Interviewer: How does a binder grip a surface where greasy side chains sit among charged ones?

Designer: It has to cover the hydrocarbon without leaving buried charges unpaired. This mostly helical site, on a response regulator receiver protein from Geobacteraceae, mixes leucines, alanines and a methionine with glutamates and an arginine. All structures and outcomes here are computed, not measured.

Interviewer: The target sequence is: MEKRKVLFVDDDVQYLRLLISIVTDVGFDSCRASSAEEALALLATKRFEMMVTDLQMPGMDGLELSTLAKRLDPDMEIVLVTGAVSPEVLVRAATIGISTVLAKPCRVEEIKALVQEGAGASIPAAPTGSGAWRLGRCC

The starting nanobody is: EVQLVESGGGLVQAGGSLGLSCSASGLISSILRMGWYRQAPGKQREFVARIYFVDYITYADTVKGRFTISRDNAKNTVYLQMNSLKPEDTAVYYCSSLTLSLEEYWGQGTLVTVSS

Predicted structure:
Amino acid sequence: MEKRKVLFVDDDVQYLRLLISIVTDVGFDSCRASSAEEALALLATKRFEMMVTDLQMPGMDGLELSTLAKRLDPDMEIVLVTGAVSPEVLVRAATIGISTVLAKPCRVEEIKALVQEGAGASIPAAPTGSGAWRLGRCC
Amino acid sequence: EVQLVESGGGLVQAGGSLGLSCSASGLISSILRMGWYRQAPGKQREFVARIYFVDYITYADTVKGRFTISRDNAKNTVYLQMNSLKPEDTAVYYCSSLTLSLEEYWGQGTLVTVSS
Repeated sequence: MEKRKVLFVDDDVQYLRLLISIVTDVGFDSCRASSAEEALALLATKRFEMMVTDLQMPGMDGLELSTLAKRLDPDMEIVLVTGAVSPEVLVRAATIGISTVLAKPCRVEEIKALVQEGAGASIPAAPTGSGAWRLGRCC
Repeated sequence: EVQLVESGGGLVQAGGSLGLSCSASGLISSILRMGWYRQAPGKQREFVARIYFVDYITYADTVKGRFTISRDNAKNTVYLQMNSLKPEDTAVYYCSSLTLSLEEYWGQGTLVTVSS
């Protein structure tokens, strides 16, 4: 039985190491990419059930990357992580087919839930009410 | 290893058009993107246009609307059509490629001179 595989994309190497440890703890395979171009190279050669990508990256940003990733695999779930959520970002994410937008800083529990359950995950409420936006299923 | 050979450079009057081509050979099945950069005398090399294997295209703001990048996969060739040329477009134009292993290769460059 093949394990579910998750691609993490963030130019912050220390944050990537944390994310990978979370996924390993719940029994998933993962790959990491520190740039959008590294992510595209992985997407060209491997299949992933989910990509979790930072929005703000040098060069190609997470929305541009997500557009290309959906062209390569329309069924892959995409989670966008950003420190700057805005209505414009949410509209663009929905248009691309991104399933979830999470505000930075993300909690470990949020990432675990999304990796384990995908778009249907119940995301635990933060004590201070931080944001996660479900962009819905295509009807 | 990828080898890149540019052609099509030359002298052209302002307002004119010129087409560049870049032929790729070697391990071409591994190319993630190809693109064009240019370097005027005494200046740093700057991005012009690039095309990814999924047909995603980006342009520098200074050439948007005037230049068009395209690809012929059967010939492993990337083209740069340059219209409405200005003297400021005078530079050596370089083809580049980035492979799936993130290795970057460059051509030798081709000179474009735009006279006023």

Numbering runs sequentially along each chain. Edited residues are always the binder's, and the residues they touch are the target's.

The first round makes F53M, V54L and L100V. Phe53 rests on Ala44 and Leu72, Val54 on Leu68 and Leu72, and Leu100 on Ala41. Does binding change at all?

Designer: Yes, it is predicted to strengthen, and this becomes the parent, the design we build on. Leu54 keeps both leucine contacts and adds packing and a backbone hydrogen bond with Arg71. Met53 and Val100 only graze the target, so leucine's longer reach may be what helps, though no edit is isolated.

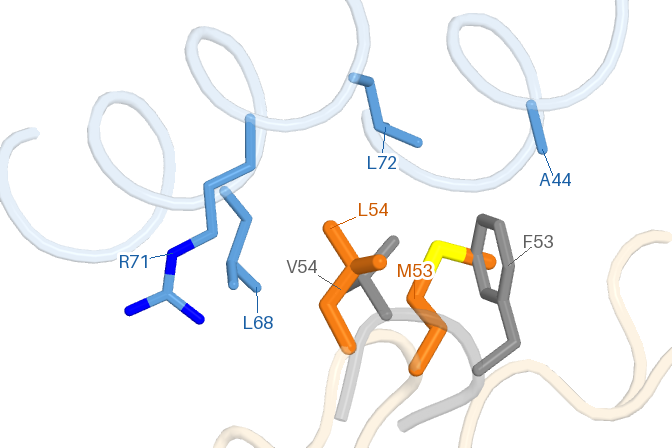
V54L and F53M by target Ala44, Leu68, Arg71 and Leu72, with old side chains gray, new ones orange and target residues blue. In every panel, a dashed line is a polar contact in that particular model; some don't hold up in repeat predictions, and the text doesn't count them.

Interviewer: Next come R33G, Y52G and V100P. Arg33 brushes Glu37, Tyr52 hydrogen-bonds to it and meets Met60, and Val100 grazes Ala41 and Ala44. Is that bad news?

Designer: Yes, predicted binding suffers badly, with no reliable pose. Losing the tyrosine's ring and hydroxyl is a plausible cause.

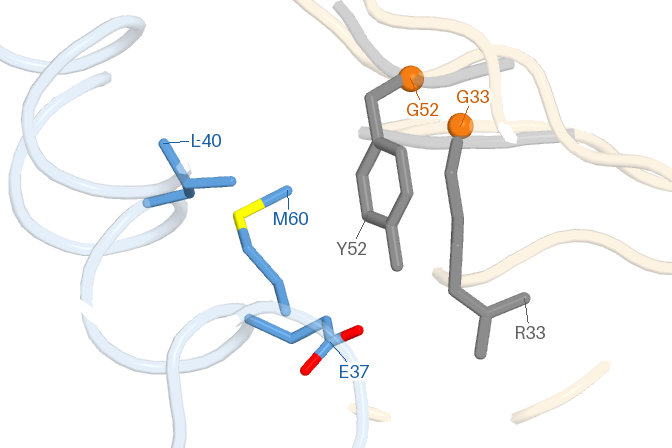
Y52G and R33G on the parent's pose, by target Glu37, Leu40 and Met60.

Interviewer: Do R33Y, T58M and L102M improve binding? Arg33 skims Glu37, Thr58 has no steady partner, and Leu102 touches Glu38 and Ala41.

Designer: Yes, greatly in the prediction, and all three carry forward. Tyr33 and Met102 press on Glu37, Met58 reaches the target's loop at Gly59 and Met60, and binder Arg50 gains a salt bridge to Glu37. The set probably works by widening the interface and enclosing that glutamate with a countercharge.

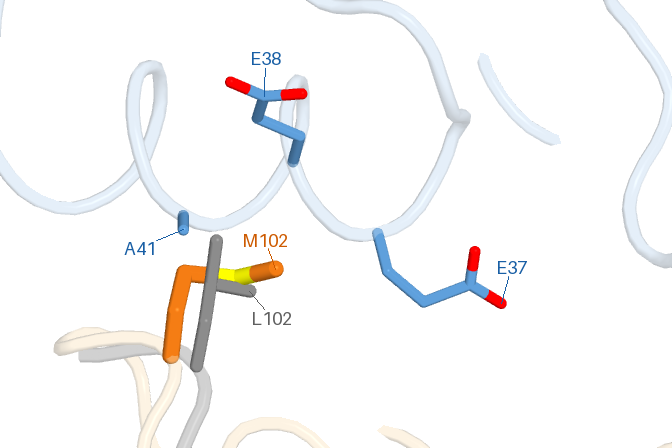
L102M by target Glu37, Glu38 and Ala41.

Interviewer: Do L32R, Y56W, M58L and M102L leave binding intact? Leu32 and Met102 share Glu37 and Ala41, Tyr56 hydrogen-bonds to Glu64, and Met58 covers the loop.

Designer: No, modelled binding is severely impaired, with no dependable pose. Arginine may fit poorly beside target Leu40, among other possible causes.

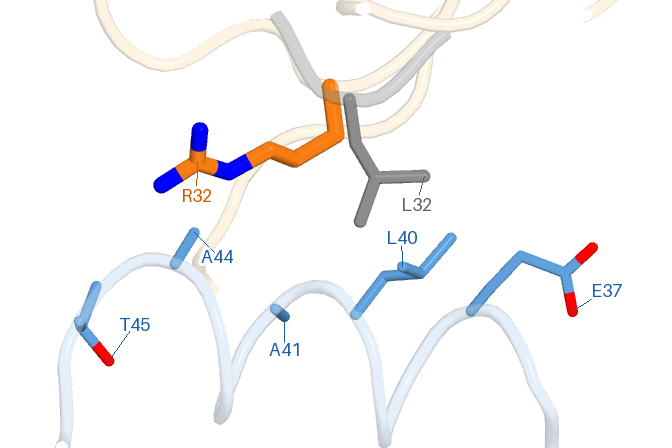
L32R on the parent's pose, by target Glu37, Leu40 and Ala41.

Interviewer: M53F, L54V and M102L: good idea or bad? Met53 touches Leu72, Leu54 spans Leu68, Arg71 and Leu72, and Met102 covers Glu37, Glu38 and Ala41.

Designer: Bad idea; predicted affinity drops sharply and the pose becomes uncertain. All three restore starting residues, suggesting that at least one of those earlier edits matters to this parent.

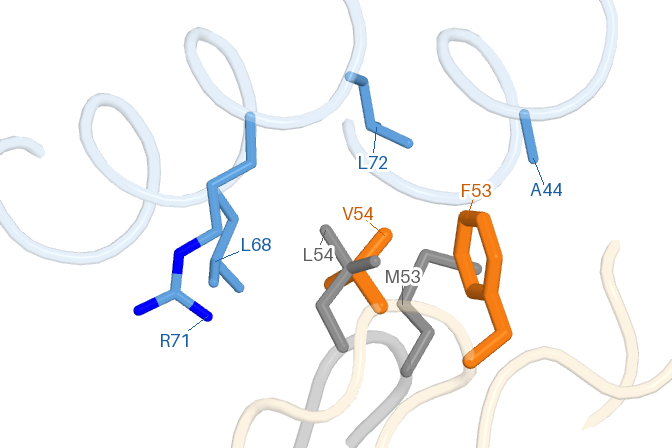
L54V and M53F by target Ala44, Leu68, Arg71 and Leu72.

Interviewer: Should I prioritize L54I, Y56W and L98R? Leu54 holds Arg71 and the leucines, Tyr56 covers Met60, Glu64 and Leu68, and Leu98 touches Glu37.

Designer: No, expected binding falls steeply, with no convincing pose. Arginine near a glutamate sounds attractive, but Glu37 already has a partner, and tryptophan may crowd its neighbours.

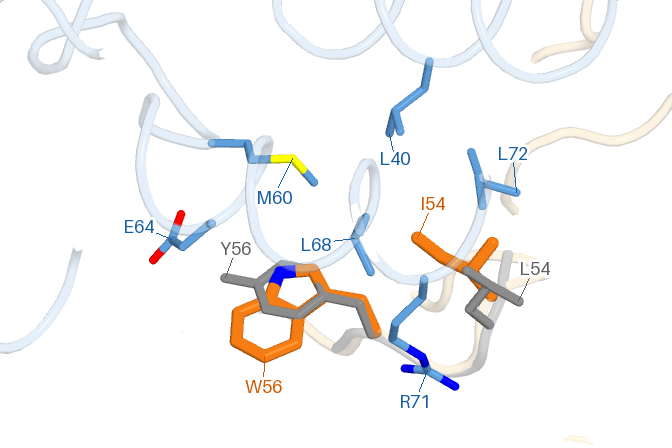
Y56W and L54I on the parent's pose, by target Met60, Glu64, Leu68 and Arg71.

Interviewer: Do L32V, Y33H, Y52L and L54I do anything? The first three positions all touch Glu37, while Leu54 lies against Leu68, Arg71 and Leu72.

Designer: Yes, they weaken predicted binding greatly, and no clear pose emerges. Leu52 cannot make tyrosine's hydrogen bond, which may contribute.

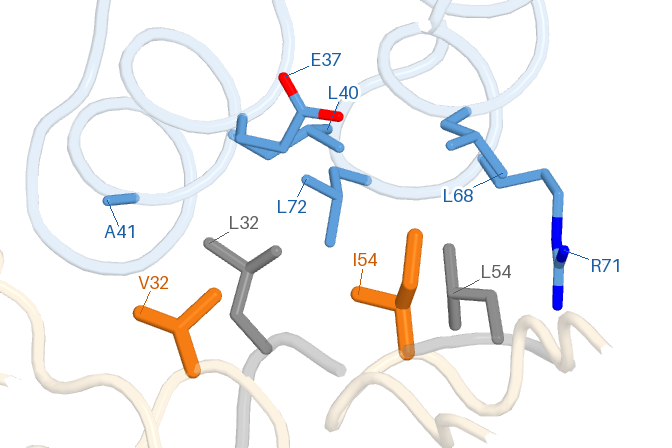
L54I and L32V by target Glu37, Leu40, Leu68 and Leu72.

Interviewer: Are L54Y, M58K, V100E and M102N bad news? Leu54 meets the leucine pair, Met58 the loop, Val100 lightly the alanines, and Met102 Glu37, Glu38 and Ala41.

Designer: Yes, computed binding suffers heavily, leaving no trustworthy pose. Three hydrophobic side chains become polar or charged, probably making them costlier to bury.

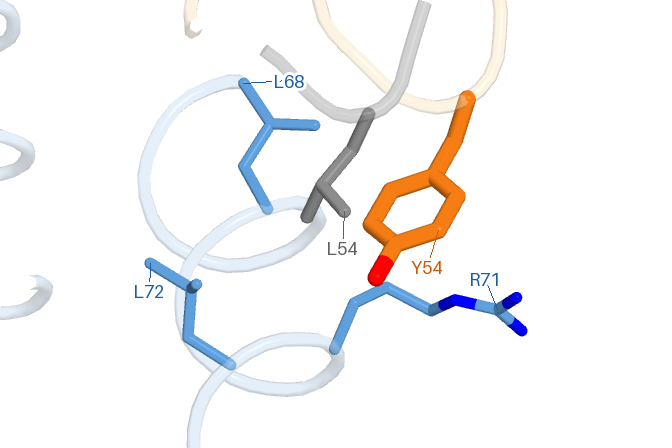
L54Y by target Leu68, Arg71 and Leu72.

Interviewer: Do S30G, L32V, Y56F and E104S improve binding? Ser30 and Glu104 lack steady contacts, Leu32 touches Glu37, Leu40 and Ala41, and Tyr56 hydrogen-bonds to Glu64.

Designer: Yes, the prediction improves, making this the parent. Val32 keeps the same partners, and Phe56 still covers Met60, Glu64 and Leu68, so the hydrogen bond looks dispensable. Binder Met53 gains packing on Leu40, and Val100 on Ala41. Removing Glu104 might also ease repulsion from this acidic site, but the credit can't be divided.

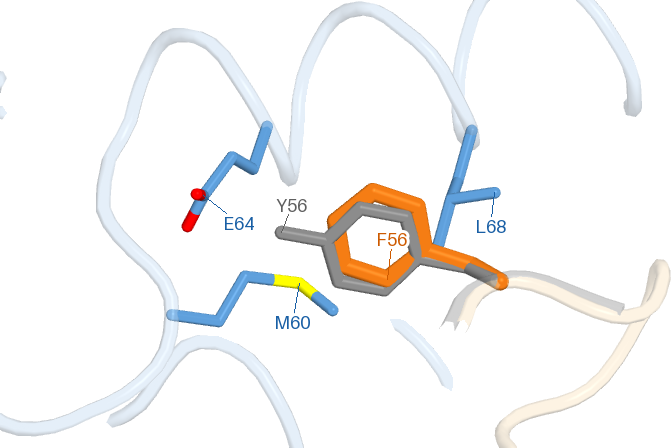
Y56F by target Met60, Glu64 and Leu68.

Interviewer: Does binding survive R50K, L54D and F56D? Arg50 pairs with Glu37, while Leu54 and Phe56 share Leu68.

Designer: No, it is predicted to be far weaker, without a settled pose. Two aspartates probably sit badly on hydrophobic surface near target Glu64.

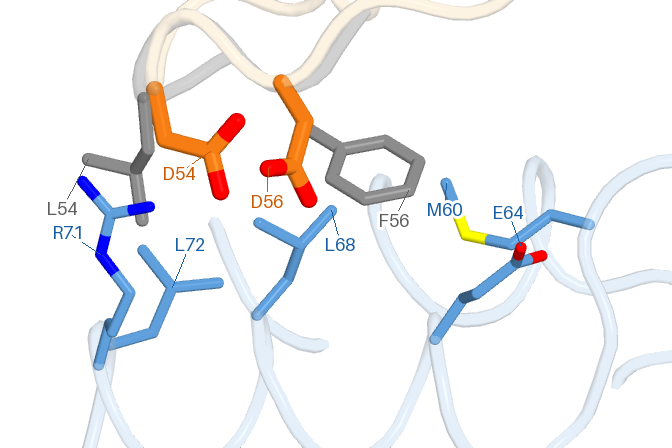
L54D and F56D on the parent's pose, by target Met60, Glu64, Leu68 and Leu72.

Interviewer: Y52K, L54I and L98K: good idea or bad? Tyr52 and Leu98 contact Glu37, and Leu54 holds Arg71 and the leucines.

Designer: Bad idea; modelled binding plunges and the placement is unreliable. Extra positive charge apparently can't replace the packing around Glu37, though isoleucine could also hurt.

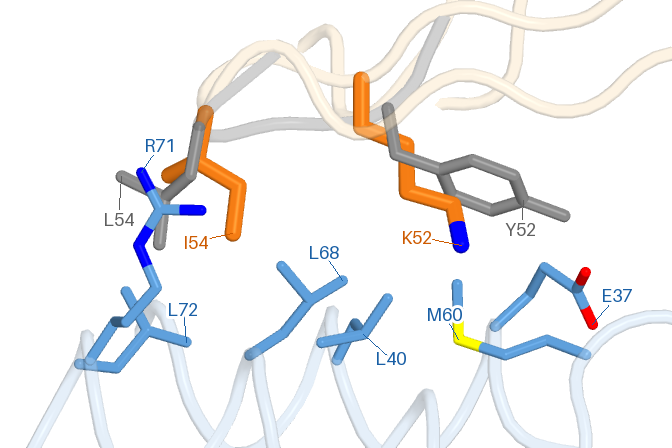
Y52K and L54I on the parent's pose, by target Glu37, Met60, Leu68 and Arg71.

Interviewer: Would you prioritize R50G, Y52F, L54M and F56G? Arg50 and Tyr52 make polar contacts with Glu37; Leu54 and Phe56 cover Leu68.

Designer: No, predicted binding falls a long way, with no credible pose. Glu37 loses both polar partners and position 56 loses its ring; either could be responsible.

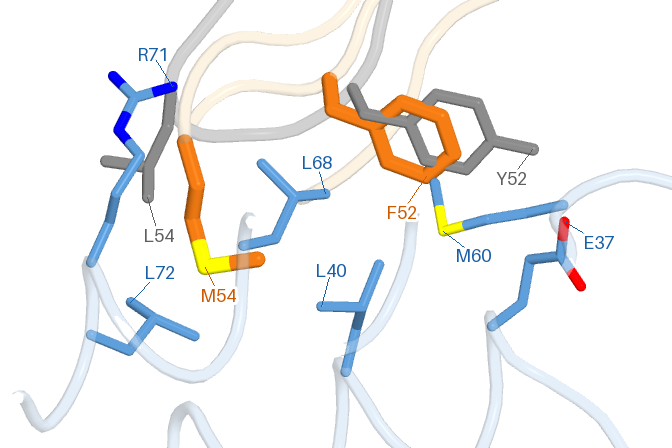
Y52F and L54M on the parent's pose, by target Glu37, Met60, Leu68 and Arg71.

Interviewer: Do I28V, L54V and M58S make any difference? Ile28 has no steady contact, Leu54 grips Leu68, Arg71 and Leu72, and Met58 lies on Gly59 and Met60.

Designer: Yes, computed binding is much weaker. Val54 keeps the same partners, but Ser58 lets go of the loop and binder Arg50 loses its salt bridge. That bridge arrives and leaves with Met58, hinting that the methionine supports it.

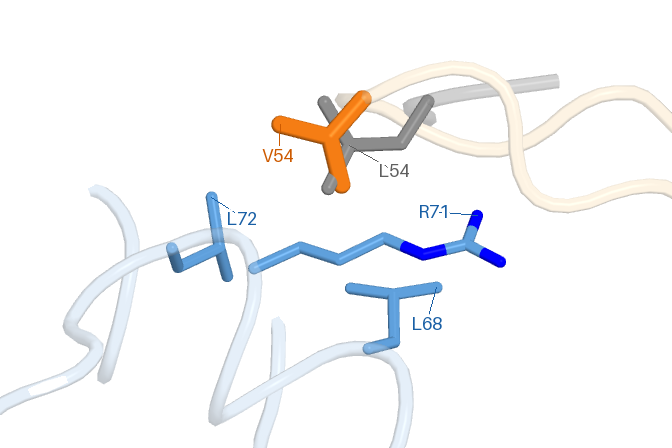
L54V by target Leu68, Arg71 and Leu72.

Interviewer: Do V32P, R50K and M58L spell trouble? Val32 touches Glu37, Leu40 and Ala41, Arg50 bridges to Glu37, and Met58 covers the loop.

Designer: Yes, expected binding suffers greatly, and no firm pose remains. Proline may distort the binder's CDR1 loop, while lysine and leucine may lack the reach of the residues they replace.

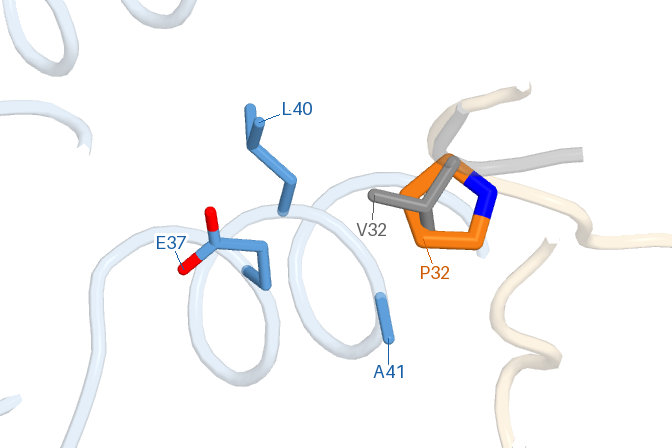
V32P by target Glu37, Leu40 and Ala41.

Interviewer: Do R50H, Y52H and M58W help? Arg50 and Tyr52 hold Glu37, and Met58 meets Gly59 and Met60.

Designer: No, predicted binding is far worse, with the pose in doubt. Histidine is shorter and mostly uncharged, so it probably serves Glu37 poorly.

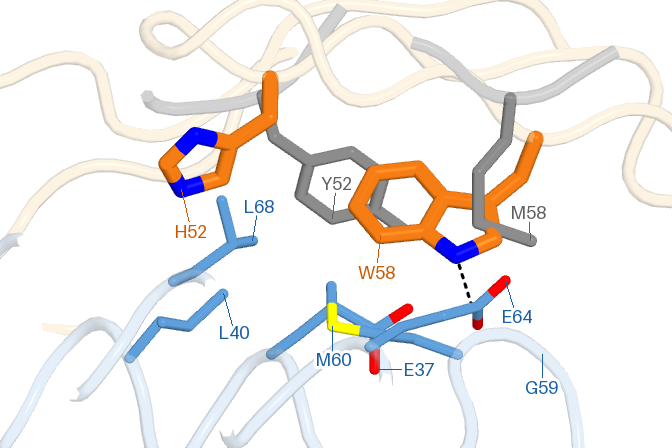
M58W and Y52H by target Glu37, Gly59 and Met60.

Interviewer: Do Y33N, M53Y and V100W leave binding intact? Tyr33 rests on Glu37, Met53 on Leu40 and Leu72, and Val100 on Ala41 and Thr45.

Designer: No, they badly impair modelled binding, giving no secure pose. The larger rings may not fit against the helices, and asparagine offers less packing surface.

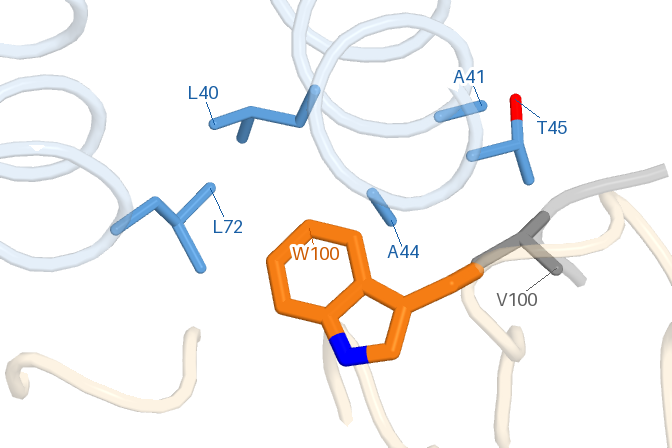
V100W by target Ala41, Ala44 and Thr45.

Interviewer: Which design comes out best?

Designer: The one from round nine, with a confident interface and far better predicted binding than the start. It carries S30G, L32V, R33Y, F53M, V54L, Y56F, T58M, L100V, L102M and E104S.

Its sequence is: EVQLVESGGGLVQAGGSLGLSCSASGLISGIVYMGWYRQAPGKQREFVARIYMLDFIMYADTVKGRFTISRDNAKNTVYLQMNSLKPEDTAVYYCSSLTVSMESYWGQGTLVTVSS

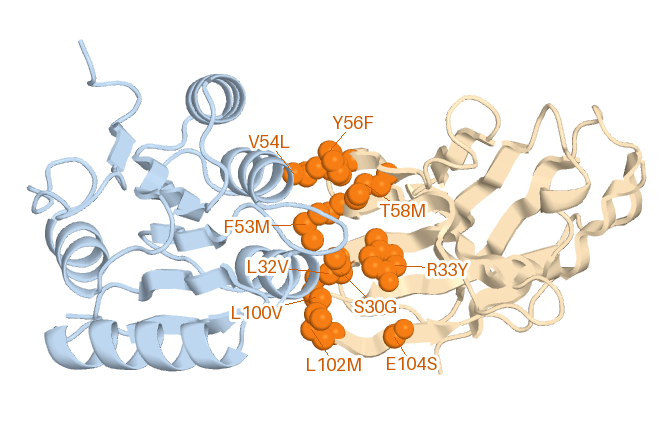
The final complex, target pale blue and binder pale orange, with side chains that differ from the start as orange spheres.

Interviewer: So what does this target want?

Designer: The predictions favor surrounding target Glu37 with a salt bridge from Arg50, a hydrogen bond from Tyr52, and packing from Val32, Tyr33 and Leu98. Elsewhere they favor hydrophobic binder side chains: Met53 and Leu54 on the target's leucines, Phe56 and Met58 around Met60, and Val100 and Met102 around Ala41.

They disfavor sets of edits that replace Arg50 or Tyr52, put charges at packing positions, or introduce tryptophan. Because the edits come in groups, those cautions apply more firmly to the combinations than to any single residue.